# Side-chain changes in a minibinder against an archaeal dual specificity phosphatase

A binder must displace water from the surface it covers and offer something in return. The site considered here, on an archaeal dual specificity protein phosphatase family protein, mixes tryptophan rings, flexible methionines and branched hydrocarbons with amides and charged groups. The chemical problem is to cover the greasy parts closely without leaving the polar ones stranded.

Target sequence: MADMDEIYKIDDNLYIGAYWPRLNFEKIEEAGITAIVNLMENRHYMPPMGKFAYLYRGFPDNTYPPHEHIEEILNFMHKHIKEKKGKVLVHCAMGISRSGGIIIAWLLKENPSWSWSDAMNYVWNSRQILPAVEIRESILDFFESREGKRRKL

Starting binder, with 63 residues and two helices that meet the target: VPPGSPSGRRRAKKRREDEKEAKRIKILLKKVMKAIKRSGGKRRAELIKLFRRLKRQLKRLID

Predicted starting complex, target first:
């Protein structure tokens, strides 16, 4: 997979992306993306006015994202994917760890029988992601607290 | 711990998951190294940080 693109299509409604060197809003619009989730510790940008729904819920890589962040992001994605039938871009700095983890969280929410590995395999052909251990553990804890059992790795 | 016991099964599952994770890290390390060679500026600095983190994570899994 070429690293020259900043965004990668995972499925019809879901994209993962890297901020660096700079998000290409023309390409993001051309893909039909209407909502953006920014997970970087620092915001770095504001998208063009009036073109995108925009959620900033940043946290440092290699830390545990708060369960409140996970919930808020998943609710935002639900609104824009399931209710509005739109396309969402989830990105961090490199499109590997933080955004990879959140993409997996979304897939686990949509697929109650999936393990962590199932979600990893689903994404891997589009983008070789590897969420930090802390991110994985927070996400698994999040679903365990809500489902009463721990998802398989 | 007996290999067929509940504790033994959990340890064997953990080992298999670590091996799978290590394989993914090795693949990603190759891609990151290639990307570093093509990069500069802030992007290069971020890729180097990622490379170092992946190497540490891999070392922990194979120890």
């Amino acid at each position: 997979m070429a690293d020259m693109d900043e965004i990668y299509k995972i499925d019809d409604n879901l994209y993962i992306g890297a901020y660096w060197p700079r998000l290409n809003f023309e390409k993001i619009e051309e893909a039909g993306i209407t909502a953006i989730v920014n997970l970087m510790e620092n915001r770095h940008y504001m998208p063009p006015m009036g073109k995108f729904a925009y959620l900033y819920r940043g946290f440092p890589d290699n830390t545990y994202p708060p369960h409140e962040h996970i919930e808020e992001i998943l609710n935002f994605m639900h609104k824009h994917i399931k209710e509005k039938k739109g396309k969402v871009l989830v990105h961090c700095a490199m499109g590997i760890s933080r955004s990879g983890g959140i993409i997996i969280a979304w897939l686990l929410k949509e697929n109650p029988s999936w393990s962590w590995s199932d979600a990893m395999n689903y994404v891997w052909n589009s983008r070789q992601i590897l969420p930090a251990v802390e991110i994985r553990e927070s996400i698994l804890d999040f679903f365990e607290s809500r489902e009463g059992k721990r998802r398989k790795l | 711990v007996p290999p067929g016991s509940p504790s033994g099964r959990r340890r064997a599952k953990k080992r298999r998951e670590d091996e799978k994770e290590a394989k993914r890290i090795k693949i990603l390390l190759k891609k990151v190294m290639k990307a570093i060679k093509r990069s500069g500026g802030k992007r290069r600095a971020e890729l180097i940080k990622l490379f170092r983190r992946l190497k540490r994570q891999l070392k922990r899994l194979i120890d």

All structures and effects described here come from computation, not experiment. Each mutant is built on, and compared with, the best design so far, called the baseline. Every change is in the binder.

## Arg24 to Asn and Arg38 to His

Changing Arg24 to Asn and Arg38 to His is expected to weaken the complex. Both sit on helix 1, where Arg24 lies against the target's Met120 and Trp124 and hydrogen-bonds to its Asn121, while Arg38 forms a salt bridge with target Asp3. The mutant cannot be placed reliably on the target, and this pair alone cannot show which loss matters. The starting design remains the baseline.

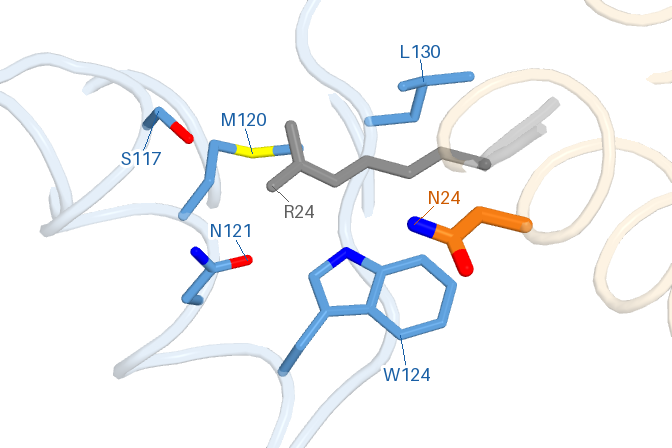
Arg24 to Asn, with the old side chain in gray, the new one in orange, and target residues including Met120, Asn121 and Trp124 in blue. Only one of the repeated predictions is pictured each time, with dashes for its possible hydrogen bonds; the description keeps to bonds found in a majority of the models.

## Arg24 to Ala

Arg24 to Ala, within the binding region, is predicted to disfavor binding. Again no trustworthy arrangement of the complex emerges. Arginine offers a hydrocarbon stem for packing and a polar tip for hydrogen bonding, and alanine's methyl group presumably replaces neither. Arg24 stays.

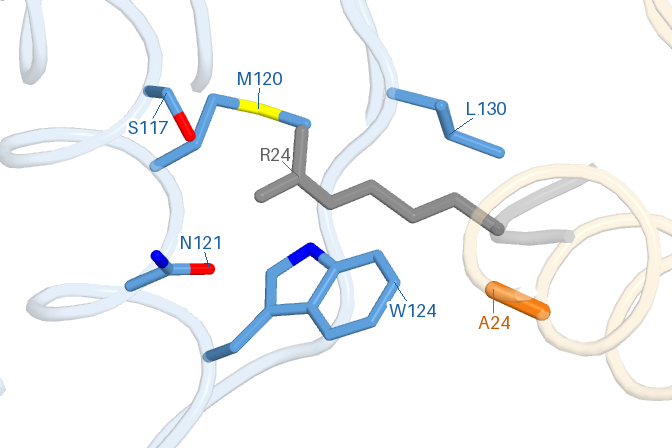
Arg24 to Ala, beside target Met120, Asn121 and Trp124.

## Arg24 to Asn

The Arg24 to Asn mutant has been compared with the baseline, and its predicted binding is worse. Its position on the target is uncertain even with Arg38 intact, so the change at 24 is harmful by itself. Asparagine can form hydrogen bonds, but is probably too short to reach target Asn121 while covering Met120 and Trp124. The baseline holds.

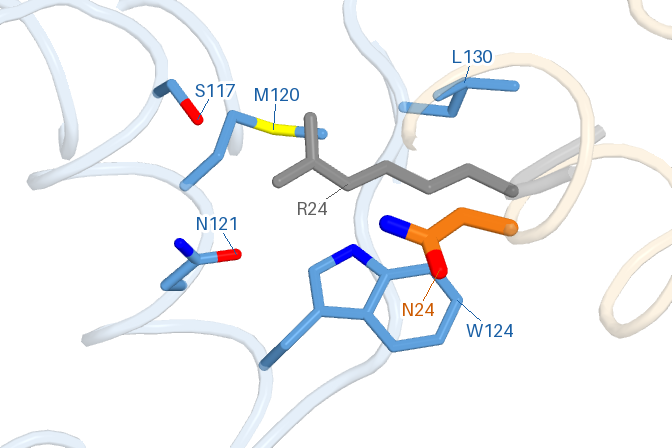
Arg24 to Asn, with target Ser117, Met120, Asn121 and Trp124.

## Arg43 to Asn

The binder with Arg43 to Asn is a comparable hit to the baseline in the predictions. On helix 2, Arg43 rests against target Trp20. Asparagine keeps that contact and adds target Pro21, while binder Leu28 gains target Gln128. Arginine's charge therefore seems dispensable here, but the added contacts bring no clear benefit and the change is not kept.

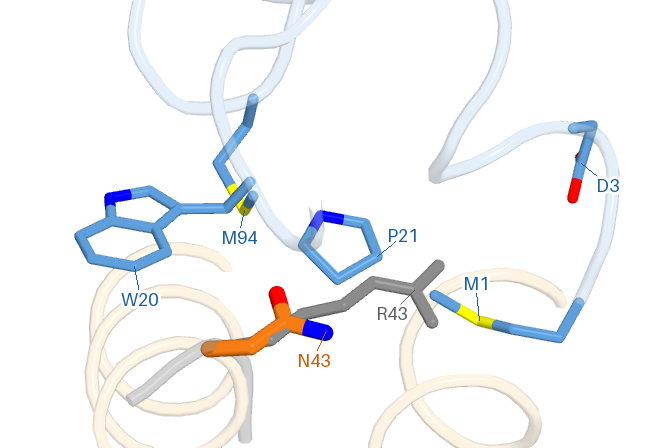
Arg43 to Asn, near target Trp20, Pro21 and Met94.

## Lys42 to Asp

Lys42 to Asp is expected to strengthen the complex. This helix 2 position touches target Trp20 with either side chain. The gains appear elsewhere: binder Leu28 meets target Gln128, and binder Arg53 hydrogen-bonds to the backbone of target Leu130. Reversing a charge on this very basic binder may let it settle differently, although the local contact does not explain the result. Asp42 enters the baseline.

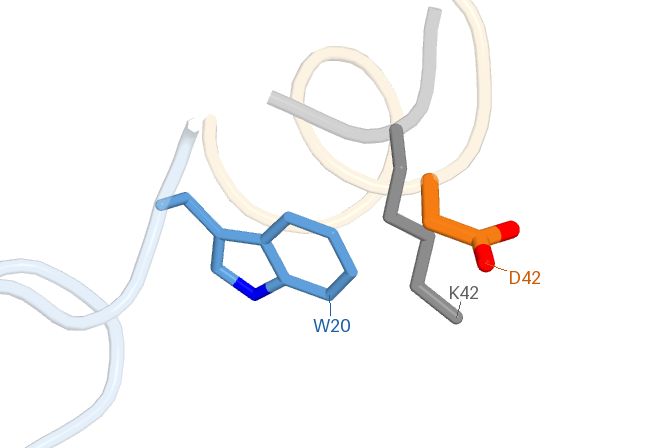
Lys42 to Asp, beside target Trp20.

## Arg43 to Tyr

Arg43 to Tyr favors binding in the model. In the current baseline, Arg43 forms a salt bridge with target Asp5 and lies against Trp20 and Pro21. Tyrosine gives up the salt bridge, keeps both packing partners and reaches target Met94, while binder Arg53 loses contact with target Ala132. A broad ring spanning this nonpolar patch is plausibly worth more than an ion pair that competes with water. Tyr43 is carried forward.

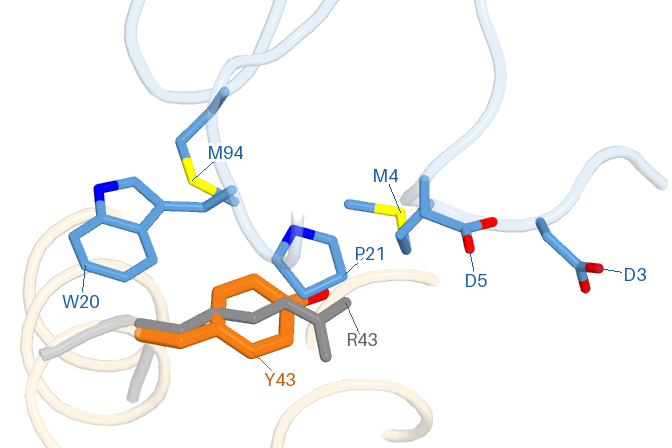
Arg43 to Tyr, among target Asp5, Trp20, Pro21 and Met94.

## Leu28 to Phe and Ala35 to Ile

With Leu28 to Phe and Ala35 to Ile, computed binding is far worse than the baseline's. On helix 1, Leu28 contacts target Gln128 and Leu130, and phenylalanine keeps both while adding Ile96. Ala35 grazes target Met4, whereas isoleucine finds no consistent partner. These contacts do not account for so large a drop. Extra bulk may disturb how the helix sits, but neither change is tested alone, and both are dropped.

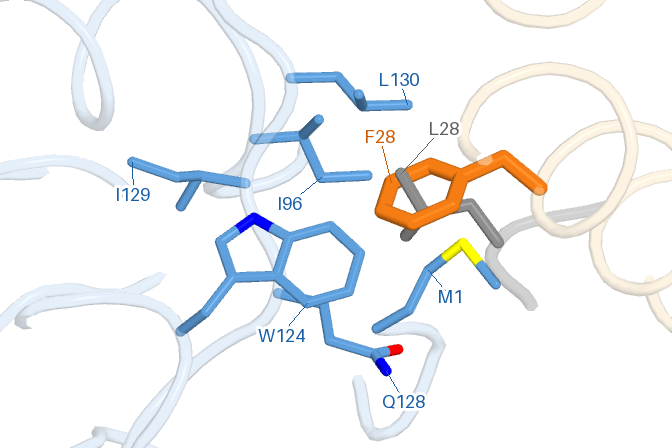
Leu28 to Phe, with target Ile96, Gln128 and Leu130.

## Lys31 to Tyr

The binder with Lys31 to Tyr is predicted to be on a par with the baseline. Lysine's hydrogen bond from helix 1 to target Gln128 disappears, and the tyrosine only brushes target Met4. Either that hydrogen bond is worth little or the ring makes up for its loss. The change is not adopted.

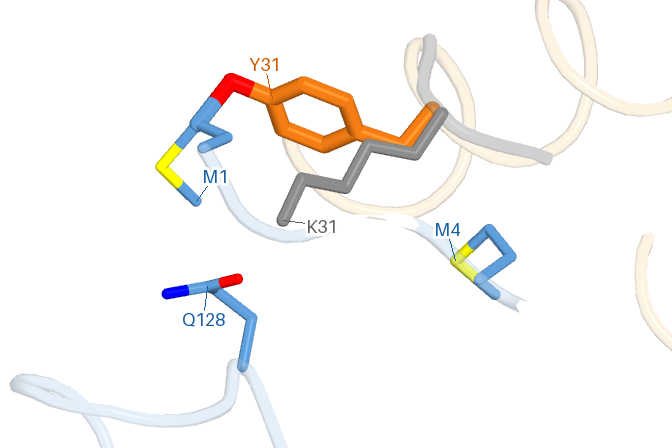
Lys31 to Tyr, near target Met1, Met4 and Gln128.

## Leu47 to Lys

Leu47 to Lys is expected to weaken the complex greatly. Both side chains reach from helix 2 to target Met94, but with lysine present, binder Tyr43 loses its own contact with that methionine. The likely cost is a charged group drawn out of water into a greasy cluster, which also unsettles the tyrosine one helical turn away. A contact can survive even when its chemistry is poor. Leu47 stays.

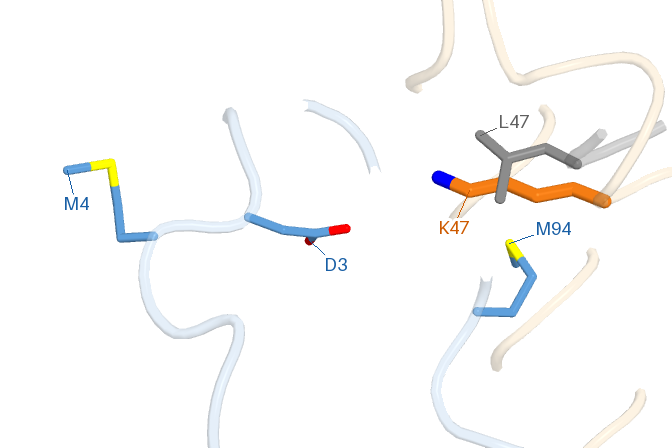
Leu47 to Lys, with target Asp3, Met4 and Met94.

## Tyr43 to Lys and Lys59 to Arg

Together, Tyr43 to Lys and Lys59 to Arg are predicted to disfavor binding. Lys43 retains target Trp20 and forms a salt bridge with Asp3, but lets go of Pro21 and Met94. Position 59, farther along helix 2, has no lasting target contact in either form. The lost ring is thus the likelier cause, though the pair does not isolate it. Neither change is kept.

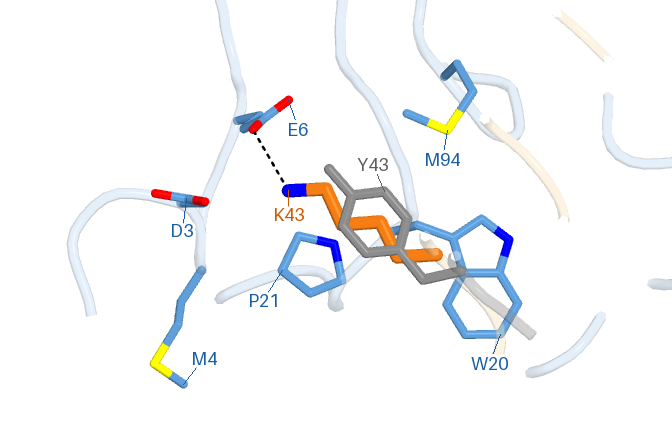
Tyr43 to Lys, among target Asp3, Trp20, Pro21 and Met94.

## Tyr43 to Val

Set against the baseline, the Tyr43 to Val mutant has worse modelled binding. The binder shifts on the target, and valine meets target Tyr19 and Trp20, leaving Pro21 and Met94. Binder Val32 and Ala35 now touch target Met94, and Ala35 gains target Trp20 as binder Asp42 loses it. Valine seems too small to span the tyrosine's patch, and the rearranged contacts apparently do not compensate. Tyr43 remains.

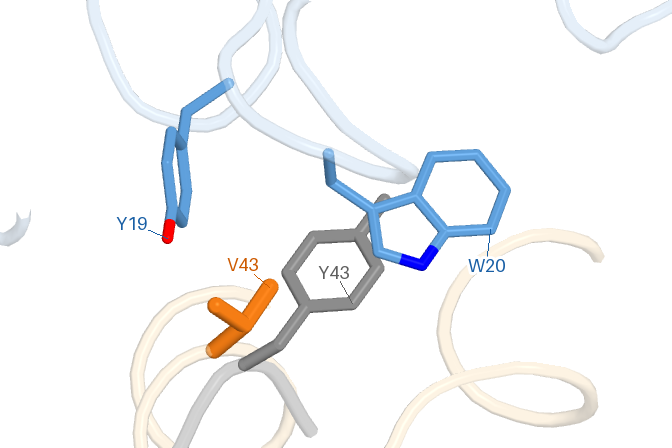
Tyr43 to Val beside target Tyr19 and Trp20, with the old binder superimposed on the new placement.

## Tyr43 to His and Leu50 to Tyr

The binder with Tyr43 to His and Leu50 to Tyr is a weaker predicted hit than the baseline. Histidine holds target Trp20 and Pro21 but misses Met94. Also on helix 2, Tyr50 packs against target Met94 and Ile96, which leucine only skims. The smaller, more polar ring at 43 may cost more than this packing returns, or Tyr50 may itself fit poorly. Both are set aside.

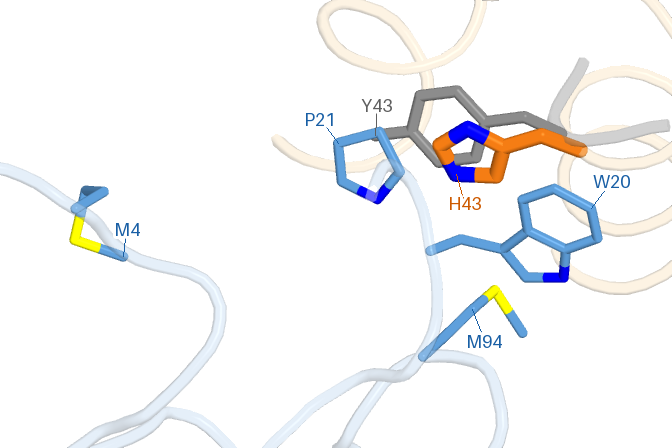
Tyr43 to His, with target Met4, Trp20, Pro21 and Met94.

## Ile25 to Leu

Ile25 to Leu is expected to leave the strength of the complex about the same. Either isomer leans from helix 1 onto target Leu130, suggesting that this contact tolerates a different branching pattern. The baseline keeps Ile25.

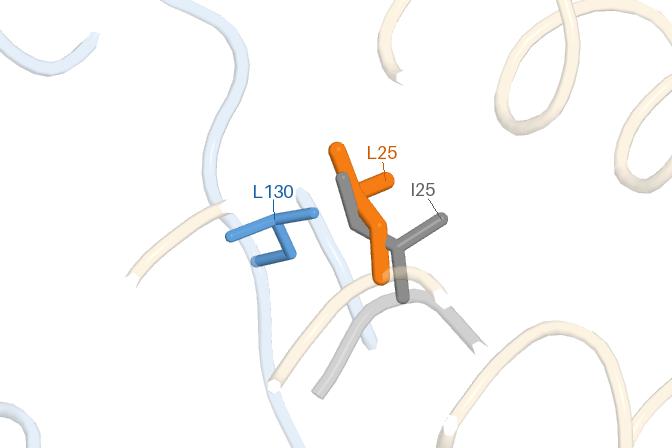
Ile25 to Leu, beside target Leu130.

## Lys31 to Ile and Leu50 to Glu

The combination of Lys31 to Ile and Leu50 to Glu is predicted to favor binding. Ile31 trades the hydrogen bond to target Gln128 for packing against Met1, Met4 and Gln128, a sensible setting for a branched hydrocarbon. Leu50's faint contacts with target Met94 and Ile96 give way to Glu50 resting on Ile96, though its negative charge lies near that of target Asp61. Binder Glu21, Leu54 and Gln57 all gain contact with target Leu130.

The wider packing may outweigh any repulsion, but the credit cannot be assigned to either change alone. Both enter the baseline.

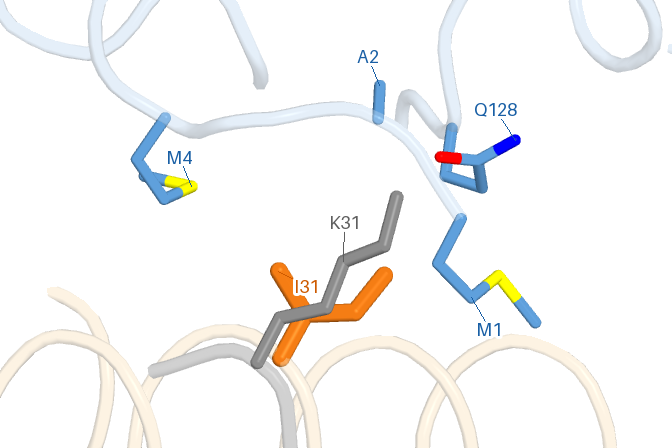
Lys31 to Ile, among target Met1, Ala2, Met4 and Gln128.

## Asp42 to Lys

The Asp42 to Lys mutant is judged roughly equivalent to the baseline in computed binding. Contact with target Trp20 persists. This reverses a change that helped earlier, so its value appears to depend on the rest of the interface, perhaps fading once other positions hold the binder in place. Asp42 is retained.

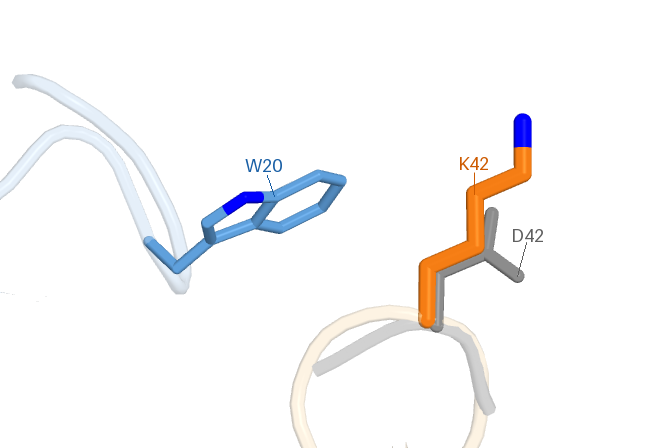
Asp42 to Lys, next to target Trp20.

## Asp42 to Glu and Tyr43 to Met

The binder with Asp42 to Glu and Tyr43 to Met is modelled as a weaker hit than the baseline. Glu42 still touches target Trp20, and Met43 covers Trp20 and Pro21 without reaching Met94. Binder Ile31 loses target Met4, while binder Arg53 gains target Ala132 but loses a salt bridge to Asp61. A flexible nonpolar chain may be a poor substitute for a rigid ring, although Glu42 could contribute. Neither is carried forward.

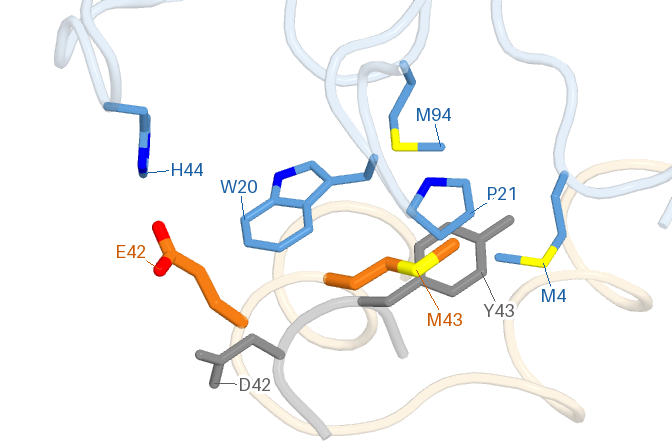
Tyr43 to Met and Asp42 to Glu, with target Met4, Trp20, Pro21 and Met94.

## Leu47 to Val and Glu50 to Tyr

Changing Leu47 to Val and Glu50 to Tyr is expected to weaken the complex severely. In this baseline Leu47 touches target Met4 and Met94, but the shorter valine reaches only Met94. Tyr50 keeps target Ile96 and removes the like-charge pairing with Asp61. Elsewhere, binder Glu21, Ile31 and Tyr43 lose target Leu130, Met4 and Met94, respectively. Less bulk at 47 and more at 50 may loosen the whole fit, but their effects cannot be separated. The baseline stands.

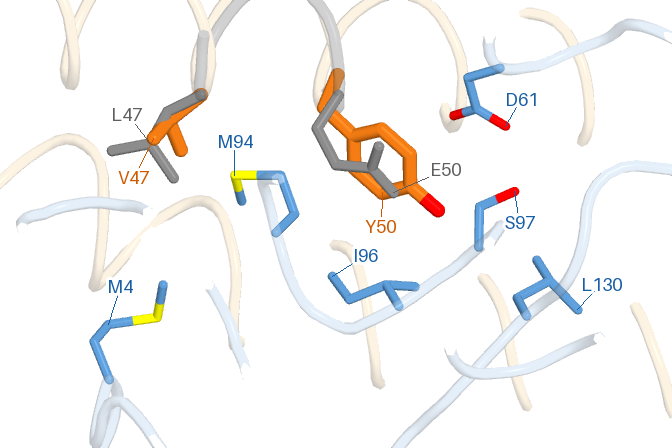
Glu50 to Tyr and Leu47 to Val, near target Met4, Asp61, Met94 and Ile96.

## The final design

The best design overall carries Lys31 to Ile, Lys42 to Asp, Arg43 to Tyr and Leu50 to Glu. Its predicted binding is far better than that of the start, and its interface is modelled with confidence.

Final sequence: VPPGSPSGRRRAKKRREDEKEAKRIKILLKIVMKAIKRSGGDYRAELIKEFRRLKRQLKRLID

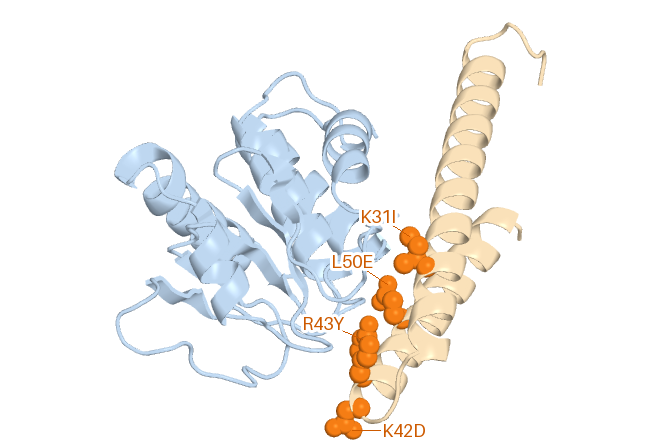
The whole final complex, with the target in pale blue, the binder in pale orange, and side chains that differ from the start as orange spheres.

## What this target wants from a binder

On helix 1, the predictions favor arginine at 24, long enough to lie on target Met120 and Trp124 while hydrogen-bonding to Asn121. Medium-sized hydrocarbons accompany it: isoleucine or leucine at 25 for target Leu130, leucine at 28 for Ile96, Trp124 and Gln128, and isoleucine at 31 for Met1 and Met4. Ile31 is supported only in combination with Glu50.

On helix 2, they favor tyrosine at 43, the only residue tried there that spans target Trp20, Pro21 and Met94, and leucine at 47 against target Met4 and Met94. Position 42 accepts either aspartate or lysine in the final setting. Binder Glu21 and Arg53 add salt bridges to target Arg136 and Asp61, respectively, though neither is tested directly.

The predictions argue against short side chains at 24, lysine at 47, and giving up the tyrosine at 43. Added bulk at 28 and 35, valine at 47 and tyrosine at 50 also warrant caution, although that evidence comes only from paired changes.